Our target was a bacterial Holliday junction resolvase, an enzyme that cuts four-way DNA junctions. The site lay along one of its helices and took in a neighbouring strand and loops.

The target sequence: MKQIFTIQGELPDFNSIIAASKQHWAQYYTFKQQYTNLVWLCARAALKPFQQFPVDFSIHWYCKDKRKDKDNISAGKKFILDGLIAARIIPSDSWRHVGNFEDKFYIDRANPRIVVSMTSQLPTETEETMETQPISET

We began with this 69-residue minibinder: QEEEAALNEKLSKKINKLMKRLDKILNKGGSSKKEILKEIDSLIPEFKEFGFKNYAIGAIKIFERIESQ

Folding the sequences together gives this model.
Amino acid sequence: MKQIFTIQGELPDFNSIIAASKQHWAQYYTFKQQYTNLVWLCARAALKPFQQFPVDFSIHWYCKDKRKDKDNISAGKKFILDGLIAARIIPSDSWRHVGNFEDKFYIDRANPRIVVSMTSQLPTETEETMETQPISET
Amino acid sequence: QEEEAALNEKLSKKINKLMKRLDKILNKGGSSKKEILKEIDSLIPEFKEFGFKNYAIGAIKIFERIESQ
């Protein structure tokens, strides 16, 4: 299964996350919630829950300029995963549910955005014979 | 620095309140499709008023998705 969605604007980079984490716990929570909500909103508008896992990610970052280093920009994937979990598109960010990442970087001053392509593997014939897990686990 | 951080926190709290209202609209039972769309449409100007353009775009896309169902 292959799905794609776009997050309009930009997400916090690593330096912004570190700066926010030095604030009071409630202020840091508010900062995280803002960007998790943005991703949730964009995901809710475009996506449906995956049924097969893991999901591989191809993230195309369209940045307004070159002032931020690419590794700092890609730290924003934390909010992408948190927002997808909040929207129930994926159950968690564990190895079971999240596969590989690919990042590509572009400049688009007029329209900064993040394009997220997600691909899950098709079920094998052996998966068709697997019994369902009990839902009472905690 | 501190003035910018305080303003950013104030704006973050406002957007999170608007997002809570949107979440309630989308999850409350007993509402018709027409009522849900009307409530989302009333939120979109509030996102724009505070400069939350990307959130306004997202809310418009949710409106369009529900309208097309």
């Amino acid at each position: 299964m292959k799905q794609i969605f776009t997050i309009q604007g930009e997400l916090p980079d690593f330096n912004s996350i570190i700066a926010a984490s030095k604030q009071h716990w409630a202020q840091y929570y508010t900062f995280k919630q803002q960007y998790t909500n943005l991703v949730w909103l964009c995901a809710r508008a475009a996506l449906k829950p995956f049924q097969q896992f893991p999901v591989d990610f191809s993230i195309h970052w369209y940045c307004k300029d070159k002032r931020k280093d690419k590794d700092n920009i890609s730290a924003g994937k934390k909010f992408i995963l948190d927002g997808l979990i909040a929207a129930r598109i994926i159950p968690s960010d564990s190895w079971r549910h999240v596969g590989n990442f690919e990042d590509k970087f572009y400049i688009d001053r007029a329209n900064p955005r993040i394009v997220v392509s997600m691909t899950s593997q098709l079920p094998t014939e052996t998966e068709e014979t697997m019994e369902t897990q009990p839902i009472s686990e905690t | 620095q501190e003035e910018e951080a305080a303003l950013n926190e104030k704006l973050s709290k406002k957007i999170n309140k608007l997002m809570k209202r949107l979440d309630k609209i989308l999850n409350k039972g007993g509402s018709s499709k027409k009522e849900i769309l009307k409530e989302i449409d009333s939120l979109i100007p509030e996102f724009k008023e505070f400069g939350f353009k990307n959130y306004a775009i997202g809310a418009i896309k949710i409106f369009e998705r529900i309208e097309s169902q």

Every complex you will hear about was modeled, so the structures and the binding outcomes are predictions, not measurements.

The binder's helix 1 ran along the target's helical face from Q27 to R44. Its helix 3 lay against the target's L38, L41 and A45 and reached strand residue Q8. Each candidate was made by editing the best binder so far, the parent sequence, and was compared with it.

We started in helix 1 with N16Y/M19Q, and predicted binding was greatly reduced. The binder's N16 had hydrogen-bonded to the target's N37 and the backbone of T30 and Q34, while its M19 packed against the target's N37, W40 and L41. The candidate had no reliable pose. A bulky ring in the polar site or an amide on the greasy patch could each have been responsible.

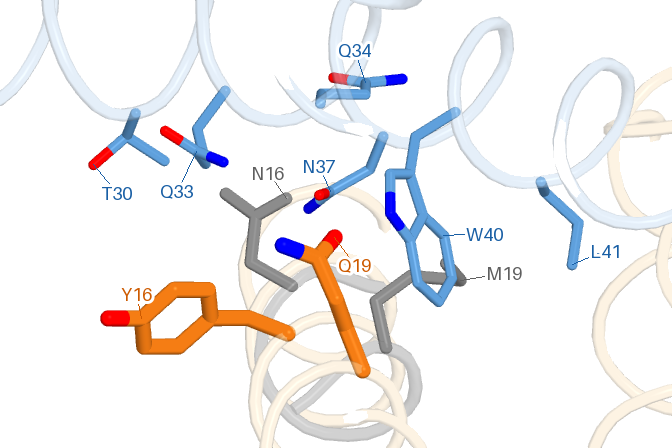
N16Y/M19Q laid onto the parent's pose near target T30, Q34, N37, W40 and L41, with old side chains gray, new ones orange and target residues blue. Throughout, dashed lines are the polar contacts of just the one model drawn; some don't hold up in repeat predictions, and the text doesn't count them.

D23A/L26I/N27F, farther along that helix, ranked far lower, again without a trustworthy pose. The binder's L26 had rested on the target's R44, whereas its D23 and N27 only grazed the target's W40 and R44. Branching near the backbone at 26 or a large ring at 27 may have fitted poorly, but the effects could not be separated.

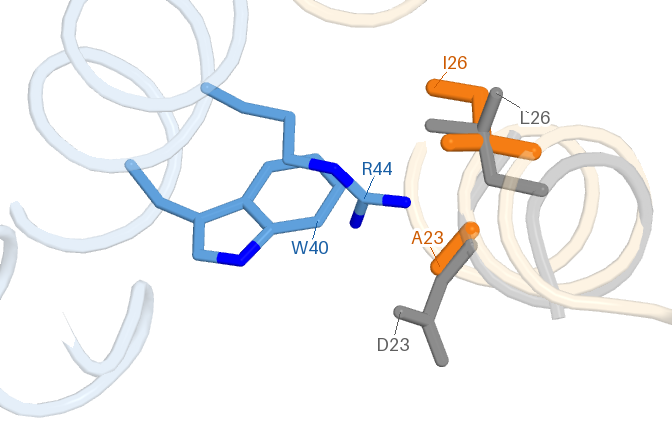
L26I and D23A laid onto the parent's pose beside target W40 and R44.

With E9T/I62L, predicted binding improved greatly. In helix 1, threonine gave up the glutamate's hydrogen bond to the target's Q27 and only brushed Q27 and T30. In helix 3, leucine covered the target's L41, R44 and A45, just as isoleucine had. Leucine generally suits helices better and may have sat more comfortably, but the contacts did not explain the gain. Both edits entered the parent sequence.

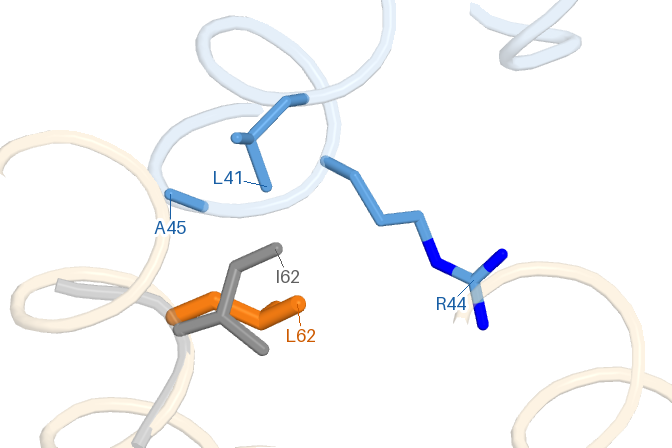
I62L against target L41, R44 and A45.

Next came A5V/K13R/L22A, all in helix 1, which ranked lower. Valine and arginine turned glancing contacts with the target's Q23 and T30 into packing, while alanine barely reached the target's W40, where leucine had packed. Nonpolar cover on that tryptophan may have been worth more than the new contacts with polar residues.

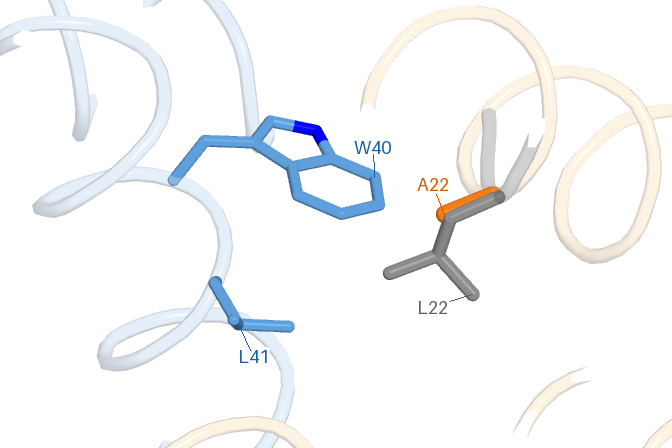
L22A beside target W40 and L41.

D23N/A59R/K61H sharply reduced predicted binding and left no dependable pose. The original side chains had only skimmed the target's W40, L41 and A45, respectively. A long, charged arginine in helix 3 might have crowded the target's hydrophobic L41, though that was only one possible cause.

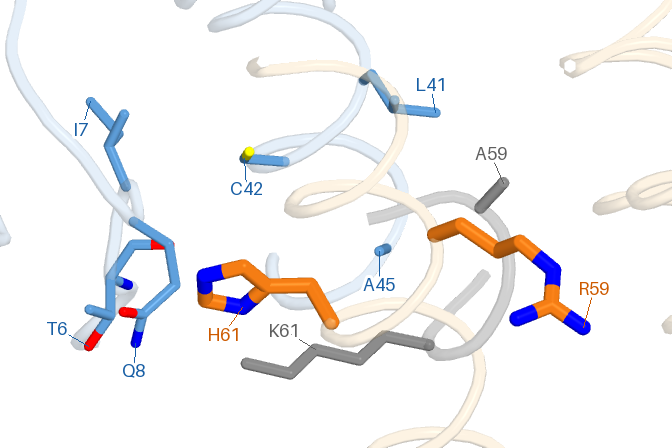
K61H and A59R near target T6, Q8, L41 and A45.

For I57V/K61N, predicted binding was essentially unchanged. Valine still packed on the target's Q8, and asparagine, like lysine, hardly touched the target's A45. These helix 3 positions apparently tolerated the shorter side chains, and we kept the parent sequence.

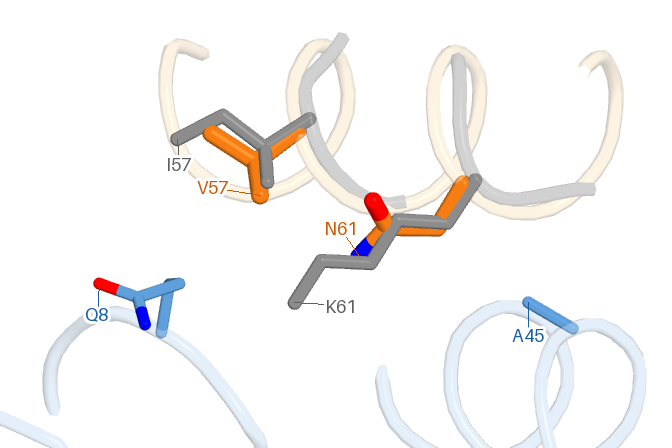
I57V and K61N with target Q8 and A45.

D23A/Y55F/K61R ranked higher. Alanine packed on the target's W40, which aspartate had only grazed. Phenylalanine lost tyrosine's hydrogen bond to the backbone of the target's Q34, but packed against Q34, N37, L38 and L41. Arginine reached the target's strand, bonding to the T6 backbone and lying against Q8, while the binder's N54 lost its bond to the Q8 backbone.

Less charge beside the tryptophan and a new link to the strand were plausible advantages, though no edit was isolated. All three joined the parent sequence. Notice that D23A had also been in a poorly ranked candidate, so an edit's company mattered.

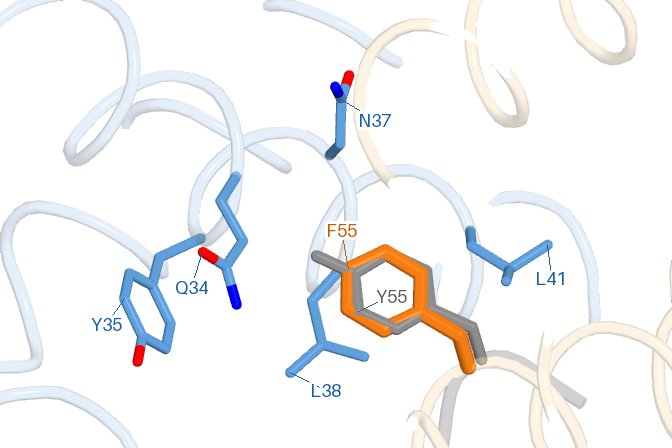
Y55F among target Q34, Y35, N37, L38 and L41.

A5F/M19I then left predicted binding about where it was. The binder's A5 had made no steady contact, but phenylalanine reached the target's E10, L11, P12, S16 and Y35, and the binder's L7 picked up the target's Q23 and F31. Isoleucine kept methionine's packing on the target's N37, W40 and L41. The broader interface brought no evident benefit and was not carried forward.

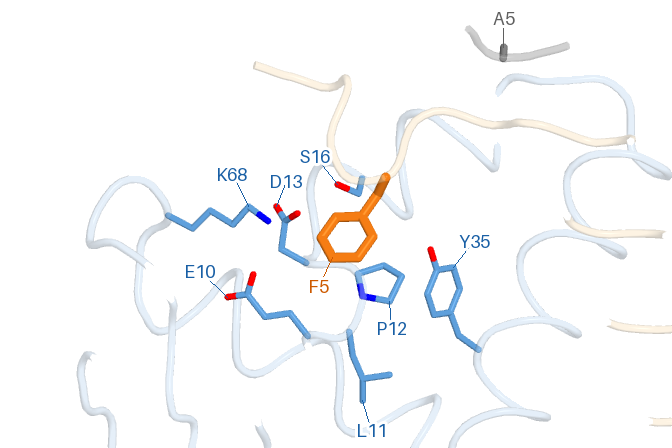
A5F near target E10, L11, P12, S16 and Y35, with the old binder laid onto the new pose.

M19I/N54L ranked far lower, and its pose was uncertain. The binder's M19 had occupied the patch around the target's W40, and its N54, in helix 3, had packed on the target's Q8 and L38. Since M19I had just been tolerated, suspicion fell on N54L, perhaps because leucine put a nonpolar group beside the strand's polar backbone.

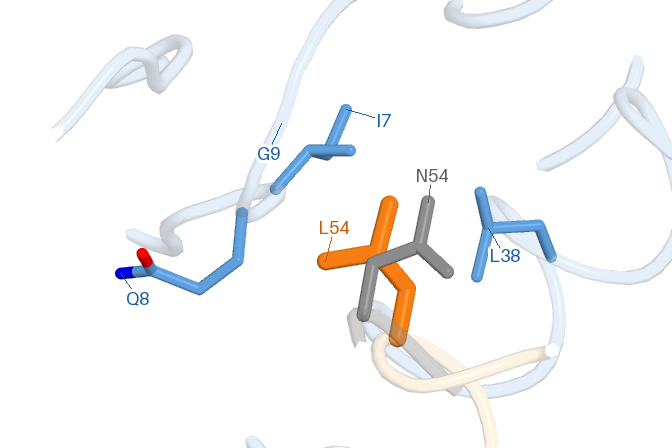
N54L near target I7, Q8, G9 and L38.

Predicted binding fell steeply with N16L/L22Q/F52V, for which no convincing pose emerged. Leucine could not supply the hydrogen bonds of the binder's N16, and glutamine made a side chain that had packed on the target's W40 polar. The binder's F52, in a loop, had scarcely met the target's Q34. Either helix 1 edit was a plausible chemical mismatch.

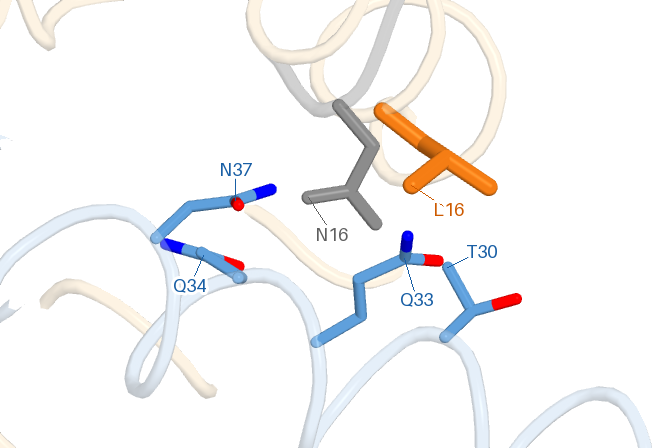
N16L laid onto the parent's pose beside target T30, Q33, Q34 and N37.

In helix 3, A59L/R61M/R65A reduced predicted binding. The binder's R61 had bonded to the backbone of the target's T6, and its R65 to that of R44 and L47. Their replacements merely brushed the target's A45. Leucine gained packing on the target's L41, but the binder's M19 came off W40 and L41, and its F55 off L41. Lost backbone bonds and displaced packing probably outweighed the addition.

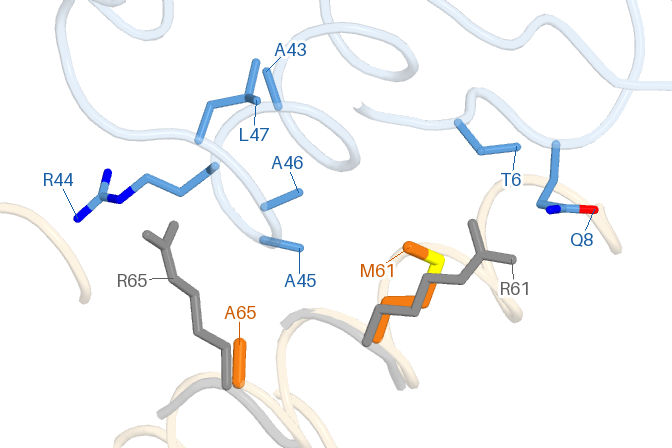
R65A and R61M near target T6, Q8, R44, A45, A46 and L47.

A5G/N16D/R61G ranked much lower. Position 5 remained out of steady contact. Aspartate, although shaped like asparagine, lost the whole hydrogen-bond network and barely reached the target's N37, probably because a carboxylate cannot donate to backbone carbonyls. Glycine at 61 lost the target's T6 and Q8, though the binder's N54 regained its bond to the Q8 backbone. The glycines may also have loosened the helices.

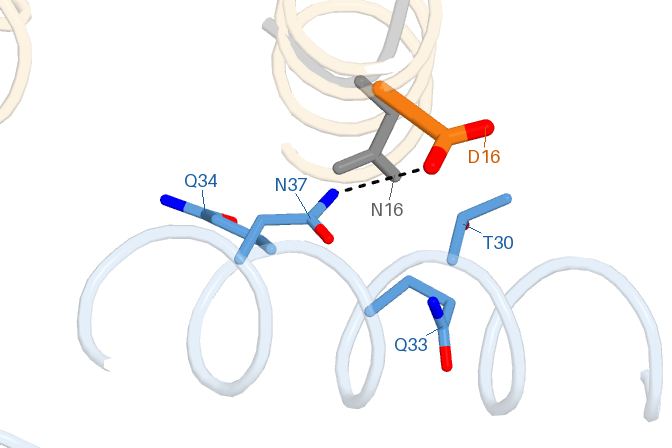
N16D beside target T30, Q33, Q34 and N37.

S12Y/L22A/F55W brought a large reduction in predicted binding. Tyrosine kept serine's hydrogen bond to the target's Q34 and added packing on T30 and Q34. Tryptophan bonded to the Q34 backbone and reached the target's Y35. However, alanine lost the target's W40, and the binder's I15, N54 and L62 came away from the target's Q34, L38 and L41, respectively. The larger rings may have wedged their neighbours off the surface.

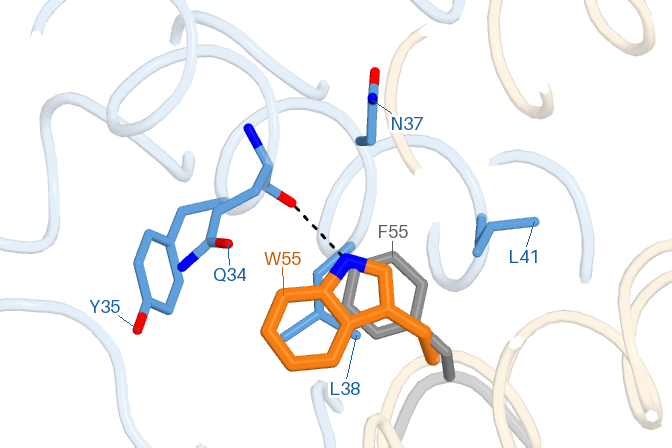
F55W among target Q34, Y35, N37, L38 and L41.

A5F/F63Y ranked level with the parent sequence, which we retained. Phenylalanine at 5 again found the target's P12, S16 and Y35, and the binder's N16 added packing on the target's Q34. Position 63, in helix 3, had no lasting contact before or after. Once more, reaching this outlying patch appeared to add little.

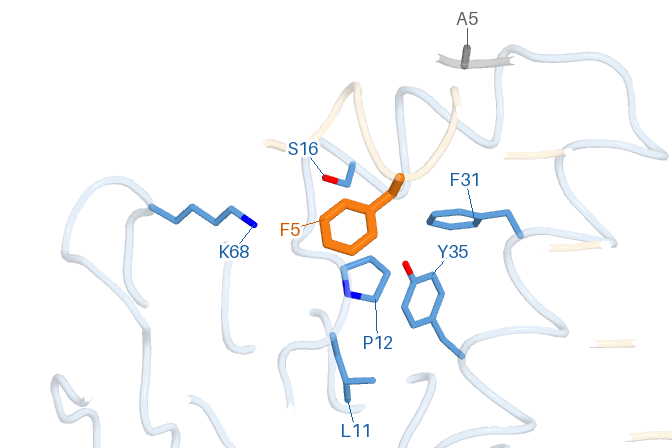
A5F near target P12, S16 and Y35, with the old binder laid onto the new pose.

With F55M/I57L, predicted binding was greatly reduced. Methionine kept the target's N37, L38 and L41 but lost Q34, while leucine still packed on the target's Q8. The binder's I15 also left Q34, and its N16 and R61 lost their bonds to the backbone of the target's Q34 and T6, although its N54 regained the Q8 bond. A rigid ring at 55 may have helped seat both helices, but I57L could have contributed too.

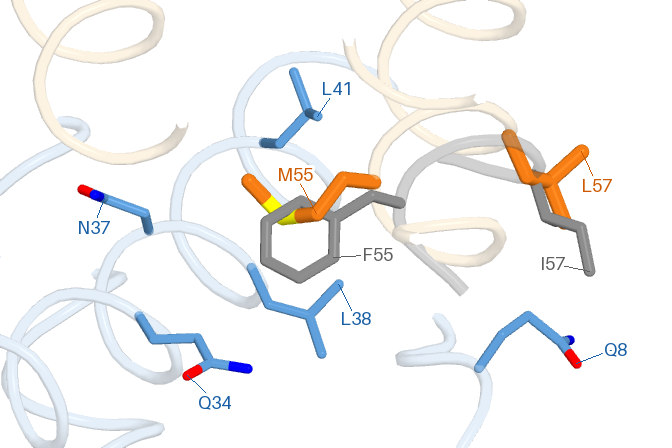
F55M and I57L with target Q8, Q34, N37, L38 and L41.

A5L/M19L/L62V ranked far lower and could not be placed reliably. The binder's A5 had no steady partner, but its M19 and L62 had both packed on the target's L41, along with W40 and A45, respectively. Isoleucine had been accommodated at both positions, so hydrophobicity alone seemed insufficient. Valine may have been too short, or leucine at 19 the wrong shape.

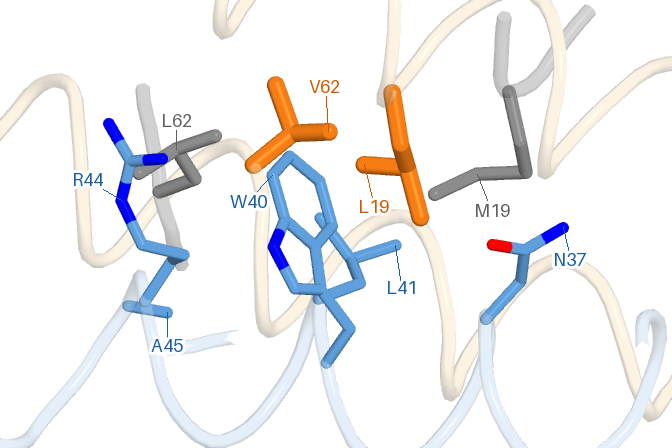
M19L and L62V laid onto the parent's pose near target N37, W40, L41, R44 and A45.

The best design overall therefore carried E9T/D23A/Y55F/K61R/I62L. It ranked far higher than the starting binder, and its modeled interface was confident.

Its sequence was: QEEEAALNTKLSKKINKLMKRLAKILNKGGSSKKEILKEIDSLIPEFKEFGFKNFAIGAIRLFERIESQ

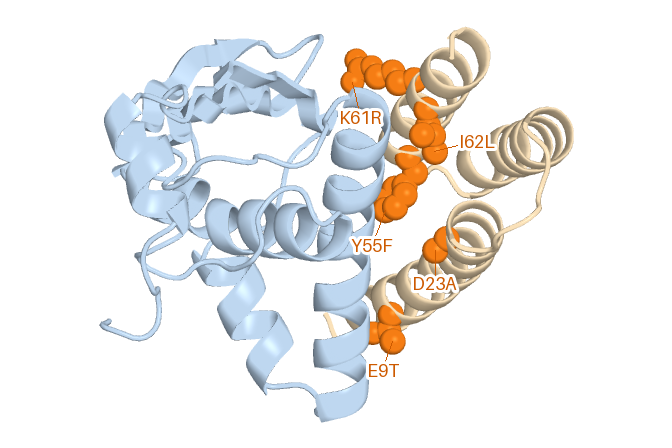
The final complex, with the target pale blue, the binder pale orange and side chains that differ from the start as orange spheres.

So what did this target want? Remembering that the edits came in groups, the predictions favored a nonpolar middle with hydrogen bonds on either side. The binder's M19, L22, A23 and L26 covered the target's W40, while its F55 and L62 covered the stretch from L38 to A45. Methionine or isoleucine served at 19, and a ring of phenylalanine's size suited 55.

Near the target's Q34, the predictions favored the binder's small S12, its nonpolar I15 and above all the neutral amide of N16, whose every replacement came in a candidate that ranked far lower. In helix 3, they favored asparagine at 54, isoleucine or valine at 57, and arginines at 61 and 65 long enough to reach the target's backbone.

They argued against shrinking the binder's L22 or L62, putting polar groups on the W40 patch, and adding bulk at binder positions 12, 55 or 59. Extra contacts at the edge earned little, and the higher-ranked candidates kept the central packing and the N16 hydrogen bonds together.